Reading an antibody interface one mutant at a time

The surface this antibody covers combines an N-terminal strand with neighboring helices, where lysines lie among nonpolar side chains. It belongs to a plasmid stabilization protein from Campylobacterales. Every structure and binding verdict here is a prediction from modelling, not a measurement.

Target sequence: MKIVYEEHFVKSLKNILSYIALDKKSAAKTFKSKLITHIGQIPNNPKMYKKSFYSNDETYRDMAFQGYTVTYKIEQTEIKILEIFKWQDK

Starting antibody Fv: VH: EVQLVQSGAEVKKPGASVKVSCKASGYTLTSYVIHWVRQAPGQGLEWIGGINPKFGETKYRQKFQGRVTMTADTSTSTVYMELSSLRSEDTAVYYCARDREYANSSDPFDAFDVWGQGTLVTVSS VL: DVQVTQSPSSLSASVGDRVTITCRSSQSLDEYSIFDGLSWYLHKPGKAPQLLIYEIDDRASGVPDRFSGSGSGTDFTLTISSLQPEDFATYYCMQVRRRPATFGQGTKVEIK

Backbone model:
Amino acid sequence: MKIVYEEHFVKSLKNILSYIALDKKSAAKTFKSKLITHIGQIPNNPKMYKKSFYSNDETYRDMAFQGYTVTYKIEQTEIKILEIFKWQDK
Amino acid sequence: EVQLVQSGAEVKKPGASVKVSCKASGYTLTSYVIHWVRQAPGQGLEWIGGINPKFGETKYRQKFQGRVTMTADTSTSTVYMELSSLRSEDTAVYYCARDREYANSSDPFDAFDVWGQGTLVTVSS
Amino acid sequence: DVQVTQSPSSLSASVGDRVTITCRSSQSLDEYSIFDGLSWYLHKPGKAPQLLIYEIDDRASGVPDRFSGSGSGTDFTLTISSLQPEDFATYYCMQVRRRPATFGQGTKVEIK
Repeated sequence: MKIVYEEHFVKSLKNILSYIALDKKSAAKTFKSKLITHIGQIPNNPKMYKKSFYSNDETYRDMAFQGYTVTYKIEQTEIKILEIFKWQDK
Repeated sequence: EVQLVQSGAEVKKPGASVKVSCKASGYTLTSYVIHWVRQAPGQGLEWIGGINPKFGETKYRQKFQGRVTMTADTSTSTVYMELSSLRSEDTAVYYCARDREYANSSDPFDAFDVWGQGTLVTVSS
Repeated sequence: DVQVTQSPSSLSASVGDRVTITCRSSQSLDEYSIFDGLSWYLHKPGKAPQLLIYEIDDRASGVPDRFSGSGSGTDFTLTISSLQPEDFATYYCMQVRRRPATFGQGTKVEIK
């Protein structure tokens, strides 16, 4: 399975990284590096994270990471990384 | 220790083919894309193409399309680049290099963190 | 295609000098990927190229802290804060934003 970073995720991630970098640029780099490593493990076990709280479709999954939620969709040949947002925004 | 070890120097005549090997050790071959880069005498670095060993996918620079073939043998942790219809301007040192981005990305391409030692291919009459 | 042009093509400098090499891309590299797609390499004759900087300003493992990268948009810089005898080499930038990946033409650094 391949990982596809959807445009909305990329835009949201860049905004989050810019916010973190205002405090410390090295923290933003570490956040990005660790996040990408965690996402990279999803194809090894696509159902390793819980079903998305924001969808009834069980192919949607939520990965918690450092206070953020990453929503992804399991498809036949791809893992689509759809969105990243702060858990507290609800 | 992560290493890429290439096959030895080759001398070829115009019109022949050359097949250069690149053996990976210290990591799982299918975890990263392998690229091929060459440097002709007095010239800069030139990207030729790459192979994703996890999916068996290849991408080639347009000028090499039709003359280059990249393959992977996961059982020996080795990738190959074959260049056909050789010309004198193909005389160069050929390098394999590992992409630092994971091979399971849909379009993995970032930077080359591990390089082979290079293989001199000389094409002369 | 995204083209990258290095400046200068060559330079001579003394041990201890600060050296600055620039790389200019034909298109902005800020907007298309979670990876910045601009890297710097050191290359000596008879040796394999060595990754120095990836993603504009991240030093590769084992690279001395005298090497630093910076830039955004179309303009990028490799800086060697205090040139050492082992730093004479040709330096290349590379972009991967679009196929084909392209290297700059190289900058030869000679030590006097």

Each mutant is made from, and compared with, the best design so far, called the parent. Numbering runs sequentially along each chain.

What happens with alanine in place of light-chain Asp58, in CDR-L2?

Prediction: The edit is predicted to be harmless, and the parent stays. Alanine gives up a salt bridge to target Lys29 but still rests against it. Light-chain Asp57 also pairs with that lysine, and light-chain Asp36 gains a bridge to target Lys14, which may cushion the loss.

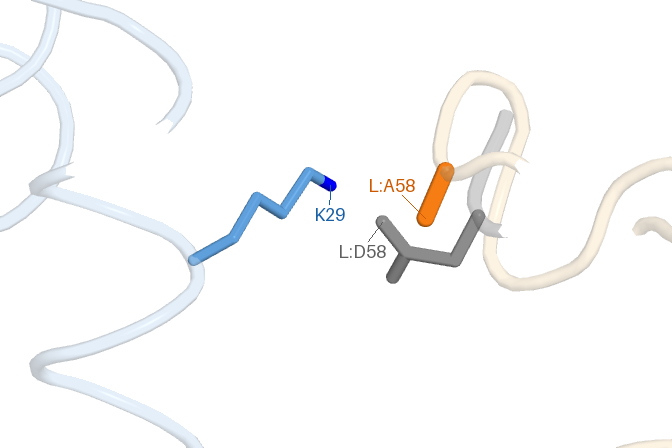
Alanine (orange) in place of light-chain Asp58 (gray), with target Lys29 (blue). These views use one predicted model apiece and draw its polar contacts as dashes; only those that persist from model to model count as bonds in the text.

How about glutamine in place of heavy-chain Tyr102, in CDR-H3?

Prediction: The modelled interface is about as good as before, so the edit is left behind. Tyrosine only grazes target Thr37 and glutamine only brushes target Gly40, suggesting that neither contributes much.

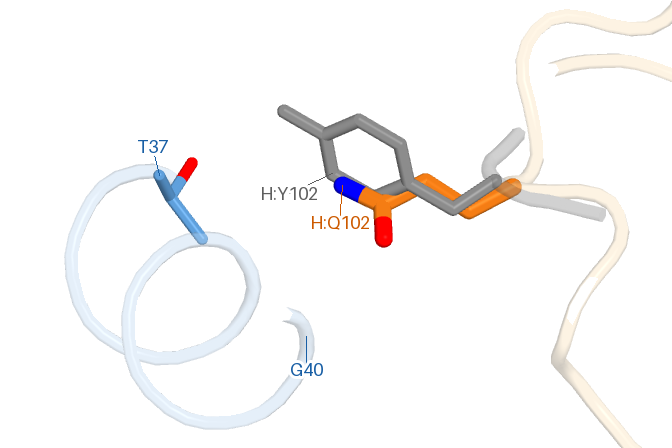
Glutamine in place of heavy-chain Tyr102, with target Thr37 and Gly40.

What does arginine do in place of heavy-chain Phe55, in CDR-H2?

Prediction: It is computed to be unfavorable. The parent's ring lies against target Lys2, where a positive side chain could be repelled. The mutant cannot be placed reliably, so its contacts are unknown.

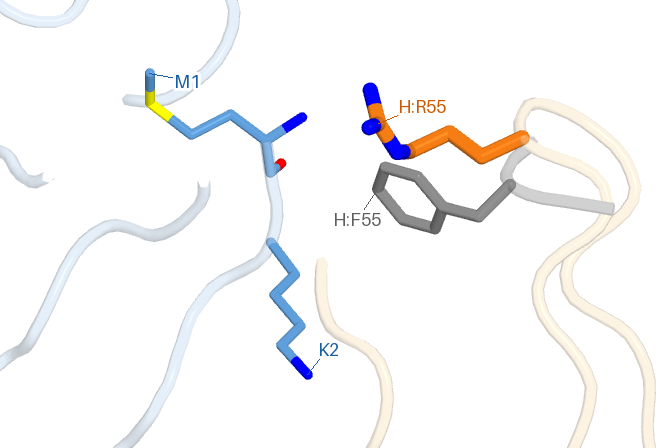
Arginine in place of heavy-chain Phe55, with target Met1 and Lys2.

What follows from combining tyrosine in place of heavy-chain Glu57, valine in place of heavy-chain Ser106 and tryptophan in place of light-chain Glu55?

Prediction: This mutant is expected to be a weaker binder. In the parent, the glutamates form salt bridges with target Lys2 and Lys32, respectively, while the serine touches target Val4 and shares a backbone hydrogen bond with target Ile3. Removing both charges is plausibly costly, but no dependable pose emerges and no single edit can be blamed.

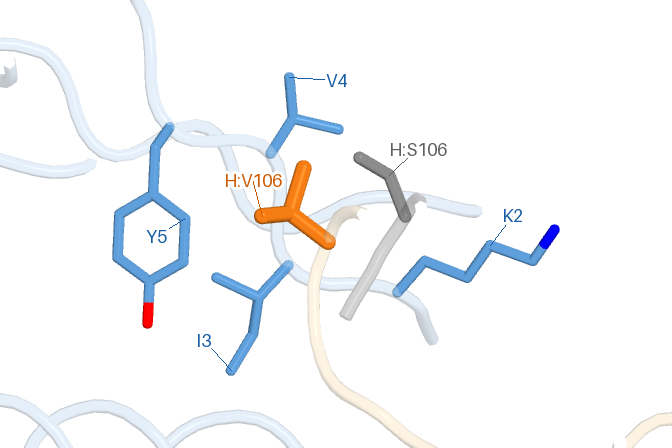
Valine in place of heavy-chain Ser106, laid onto the parent's pose, with target Lys2, Ile3, Val4 and Tyr5.

How does valine fare in place of heavy-chain Phe55?

Prediction: The modelled interface deteriorates. Valine is nonpolar too, but may be too short to cover target Lys2 as the ring does. The mutant's placement is too uncertain to confirm this.

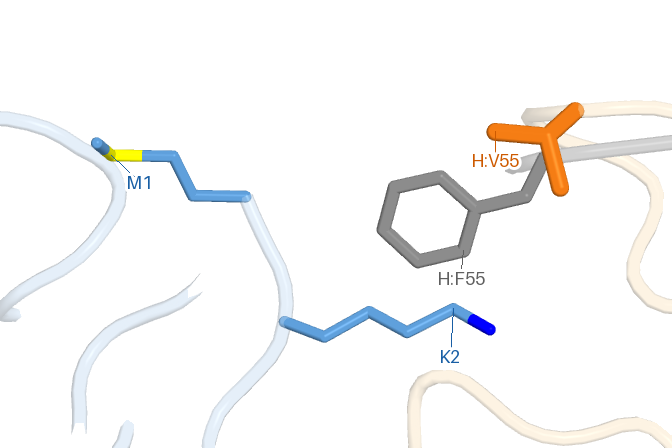
Valine in place of heavy-chain Phe55, laid onto the parent's pose, with target Met1 and Lys2.

What about tyrosine in place of heavy-chain Asn104, in CDR-H3?

Prediction: The edit is predicted to be helpful, and this mutant becomes the parent. The backbone hydrogen bond with target Ile3 survives, while asparagine's bond to the backbone of target Gly40 gives way to packing. Glycine has no side chain, so it probably leaves room for a ring to lie close. Heavy-chain Ser105 also settles against target Ile3 and Tyr5, although CDR-L1 loses hydrogen bonds to target Lys14 and Lys32.

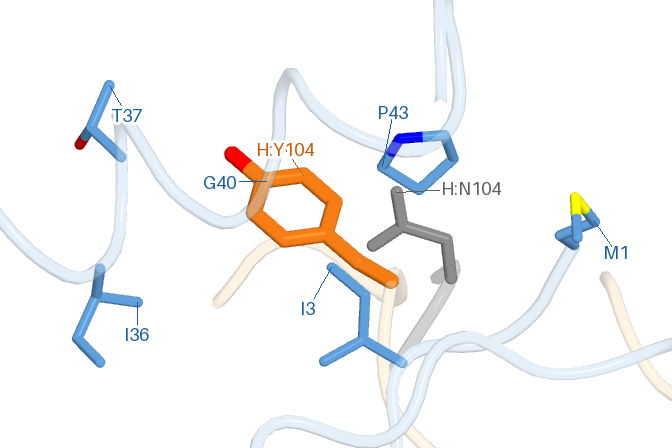
Tyrosine in place of heavy-chain Asn104, with target residues including Ile3, Ile36 and Gly40.

What changes with aspartate in place of heavy-chain Glu57, in CDR-H2?

Prediction: The modelled interface improves, and the edit is carried forward. The shorter acid keeps the salt bridge to target Lys2 but no longer packs against it, and heavy-chain Ser106 loses its backbone bond to target Ile3. These contacts do not explain the gain.

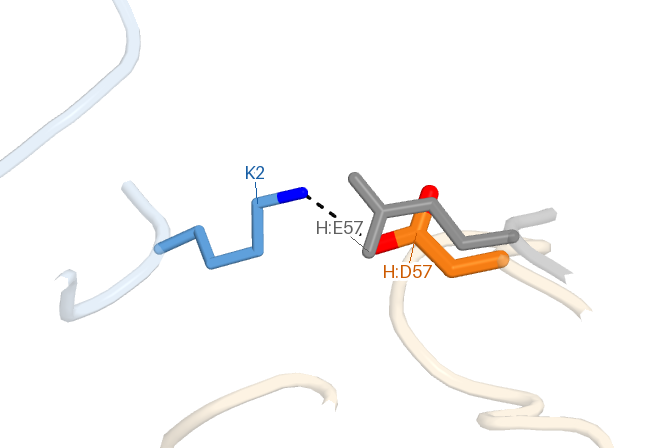
Aspartate in place of heavy-chain Glu57, with target Lys2.

What comes of tyrosine in place of heavy-chain Pro108, in CDR-H3?

Prediction: It is computed to be favorable and joins the parent. Proline has no lasting contact with the target, whereas tyrosine leans on target Tyr5. Heavy-chain Ser105 also gains a hydrogen bond to the backbone of target Ile3. Both the aromatic packing and a loop freed from proline's constraint may contribute.

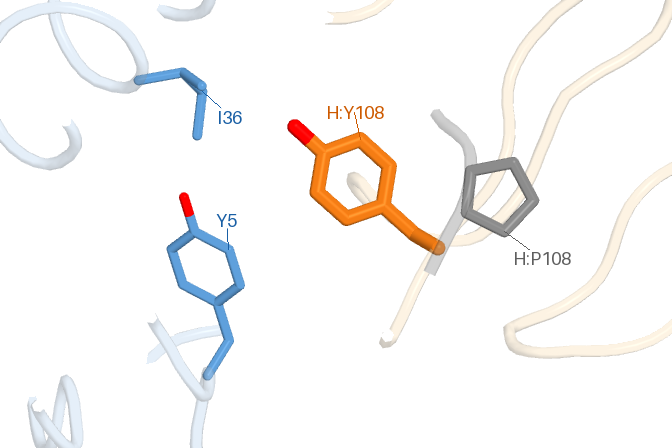
Tyrosine in place of heavy-chain Pro108, with target Tyr5 and Ile36.

How does lysine do in place of light-chain Phe35, in CDR-L1?

Prediction: The edit is predicted to be severely damaging. Phenylalanine sits against target Tyr5 and Val10, a largely nonpolar patch where burying a charge would likely be costly. The model finds no trustworthy arrangement for the mutant.

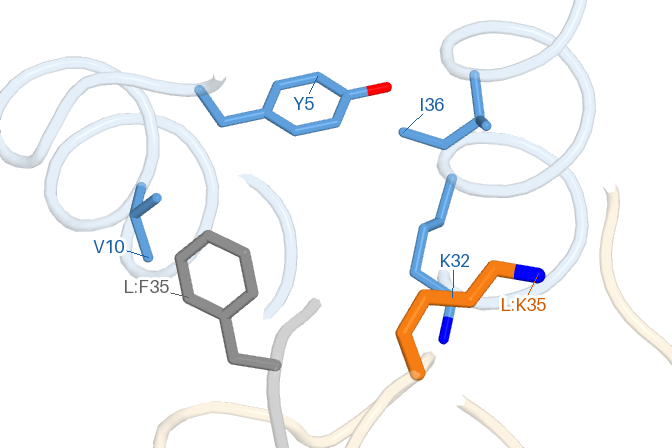
Lysine in place of light-chain Phe35, laid onto the parent's pose, with target Tyr5, Val10, Lys32 and Ile36.

And lysine in place of light-chain Arg98, in CDR-L3?

Prediction: This is predicted to be tolerated, though the parent stays. Arginine's salt bridge to target Glu7 disappears, and lysine finds no stable partner. Light-chain Phe35 also leaves target Tyr5, while heavy-chain Tyr108 reaches target Ile36. The bridge appears dispensable in this setting.

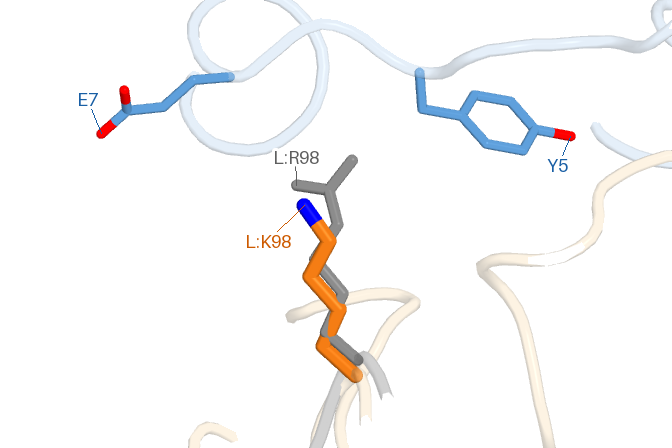
Lysine in place of light-chain Arg98, with target Tyr5 and Glu7.

What is the joint effect of tyrosine in place of heavy-chain Phe109, tyrosine in place of light-chain Phe35 and leucine in place of light-chain Pro100?

Prediction: The mutant is expected to be a stronger binder, and all three edits are kept. Light-chain Tyr35 stays against target Val10 and trades packing with target Tyr5 for a hydrogen bond to target Glu7. Heavy-chain Asp107 now packs against target Tyr5, and light-chain Ile34 against target Val10. The other two edited positions make no persistent target contact before or after. The new hydrogen bond is a tempting explanation, but the combination cannot assign credit.

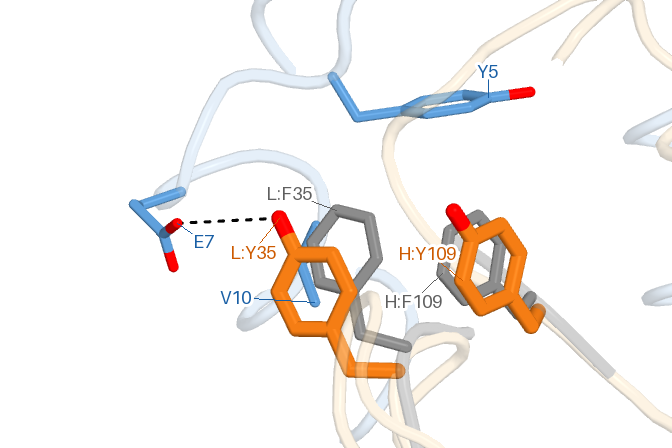
Tyrosines in place of light-chain Phe35 and heavy-chain Phe109, with target Tyr5, Glu7 and Val10.

What happens with isoleucine in place of heavy-chain Ser105, leucine in place of light-chain Ile34 and glutamine in place of light-chain Glu55?

Prediction: The modelled interface deteriorates sharply. Isoleucine still touches target Tyr5 but loses serine's hydrogen bond and packing with target Ile3. Glutamine keeps a backbone bond to target Lys29 but, being neutral, loses the salt bridge to target Lys32. Leucine leaves target Val10 and reaches Phe9, Leu13 and Ile36, while light-chain Tyr35 switches its hydrogen bond from target Glu7 to the backbone of target Tyr5. The lost polar contacts may outweigh the gains.

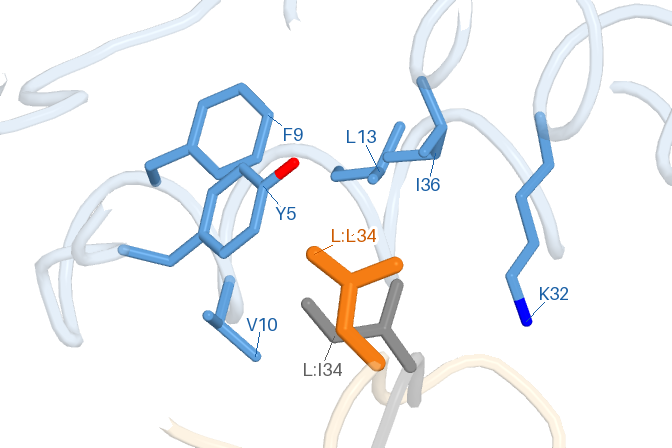
Leucine in place of light-chain Ile34 in the triple mutant, with target Tyr5, Phe9, Val10, Leu13, Lys32 and Ile36.

What does proline do in place of heavy-chain Phe55?

Prediction: It is computed to be highly unfavorable. The ring's packing against target Met1 and Lys2 vanishes. Heavy-chain Asp57 also loses its bridge to that lysine, and heavy-chain Ser105 lets go of target Ile3. Taken with arginine and valine, this suggests that the ring helps seat the heavy chain on the strand.

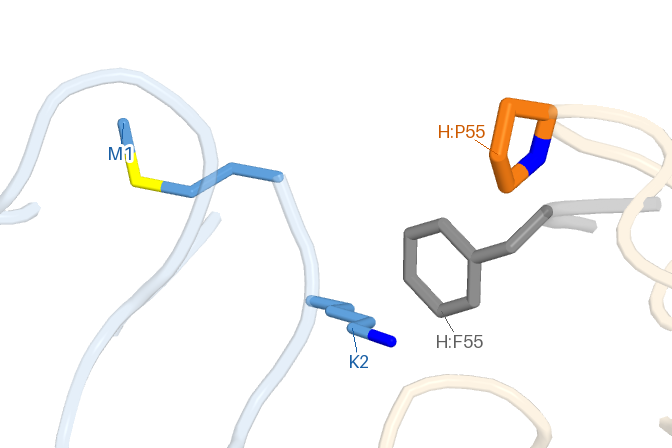
Proline in place of heavy-chain Phe55, with target Met1 and Lys2.

How about tryptophan in place of heavy-chain Asp57?

Prediction: A much weaker binder is expected. Tryptophan touches target Lys2 but cannot form the salt bridge, and CDR-H3 loses contacts with target Ile3 and Tyr5. This position seems to need charge more than bulk.

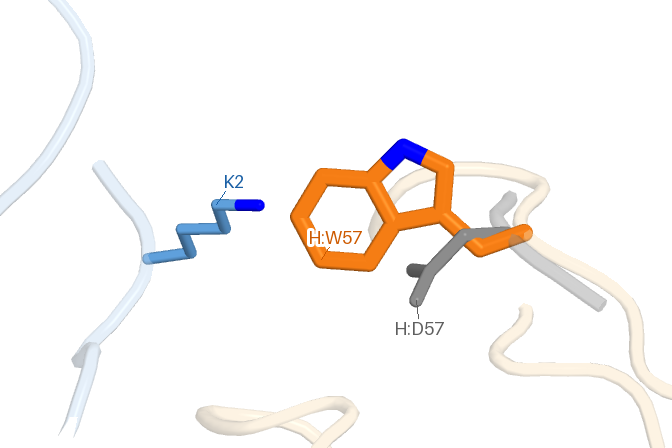
Tryptophan in place of heavy-chain Asp57, with target Lys2.

What does leucine in place of light-chain Ile34 do alone?

Prediction: It is predicted to be harmless, and the parent is retained. Leucine keeps the contacts with target Tyr5, Val10 and Lys32 and adds Leu13 and Ile36, without evident benefit. The decline of the triple mutant containing it therefore probably involves the other edits.

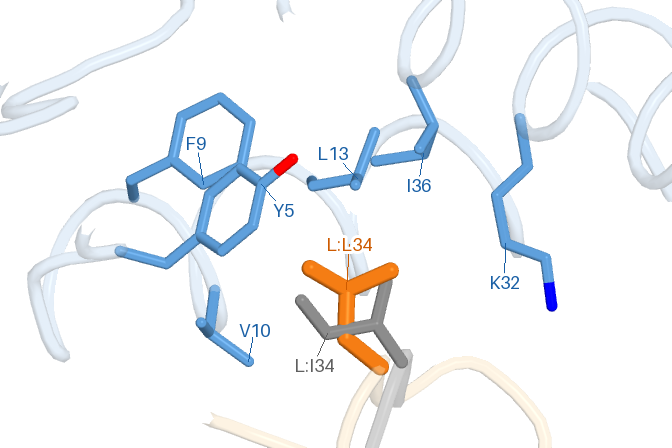
Leucine in place of light-chain Ile34, with target Tyr5, Phe9, Val10, Leu13, Lys32 and Ile36.

What follows from histidine in place of light-chain Tyr35?

Prediction: The modelled interface holds roughly level, and tyrosine stays. Histidine rests on target Val10 without the hydrogen bond to target Glu7. Ring packing may thus matter more than that bond, which becomes a less convincing explanation for the earlier gain.

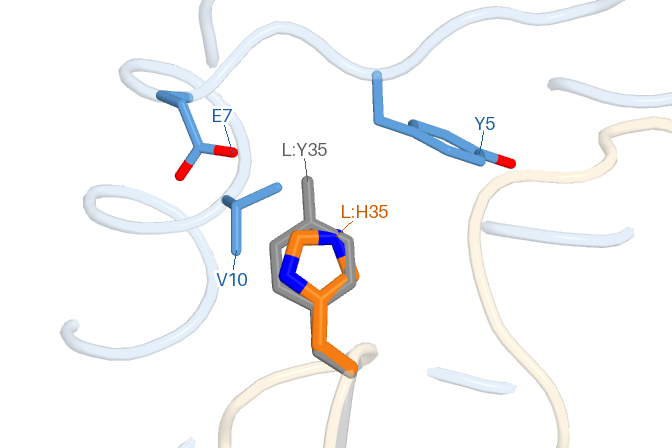
Histidine in place of light-chain Tyr35, with target Tyr5, Glu7 and Val10.

How does tyrosine fare in place of light-chain Glu55, in CDR-L2?

Prediction: The edit is predicted to be very harmful. Glutamate provides a salt bridge to target Lys32 and a backbone bond to target Lys29, whereas the mutant's pose is unresolved. Every mutant lacking this acid falls behind its parent, which points to the charge as important.

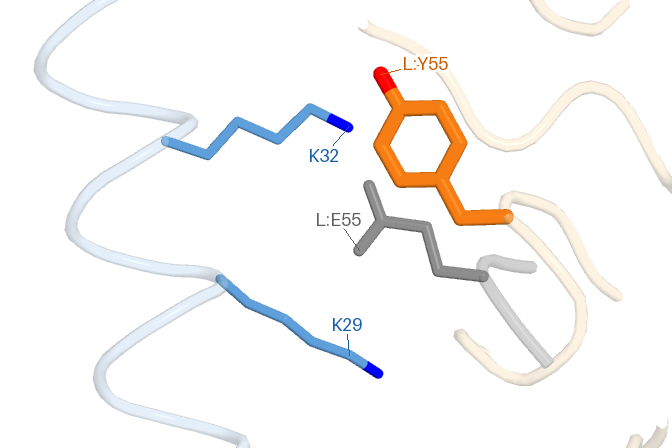
Tyrosine in place of light-chain Glu55, with target Lys29 and Lys32.

The best design overall carries heavy-chain Asp57, Tyr104, Tyr108 and Tyr109 with light-chain Tyr35 and Leu100. It is expected to be a far stronger binder than the start, and its interface is modelled with confidence.

Final sequence: VH: EVQLVQSGAEVKKPGASVKVSCKASGYTLTSYVIHWVRQAPGQGLEWIGGINPKFGDTKYRQKFQGRVTMTADTSTSTVYMELSSLRSEDTAVYYCARDREYAYSSDYYDAFDVWGQGTLVTVSS VL: DVQVTQSPSSLSASVGDRVTITCRSSQSLDEYSIYDGLSWYLHKPGKAPQLLIYEIDDRASGVPDRFSGSGSGTDFTLTISSLQPEDFATYYCMQVRRRLATFGQGTKVEIK

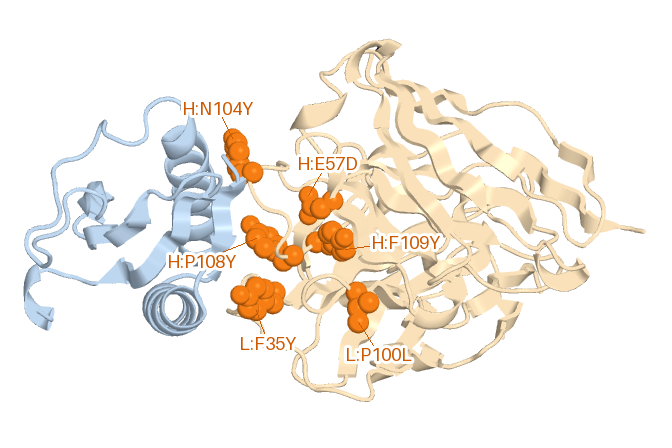
The final complex, with the target pale blue, the binder pale orange and side chains that differ from the start as orange spheres.

Along the target's strand, the predictions favor heavy-chain Phe55 and a short acid at heavy-chain position 57, both meeting target Lys2. In CDR-H3 they favor tyrosines at positions 104 and 108, against target Gly40 and Tyr5, with the loop hydrogen-bonded to the backbone of target Ile3.

Over the helices, they favor an aliphatic side chain at light-chain position 34, a ring at light-chain position 35 against target Val10, and an acid at light-chain position 55 facing target Lys32. The salt bridges from light-chain Asp58 and Arg98 each appear optional. The edits to avoid are those that remove the heavy-chain Phe55 ring, put lysine against the target's Tyr5 and Val10 patch, or trade the acids facing target Lys2 and Lys32 for aromatic bulk.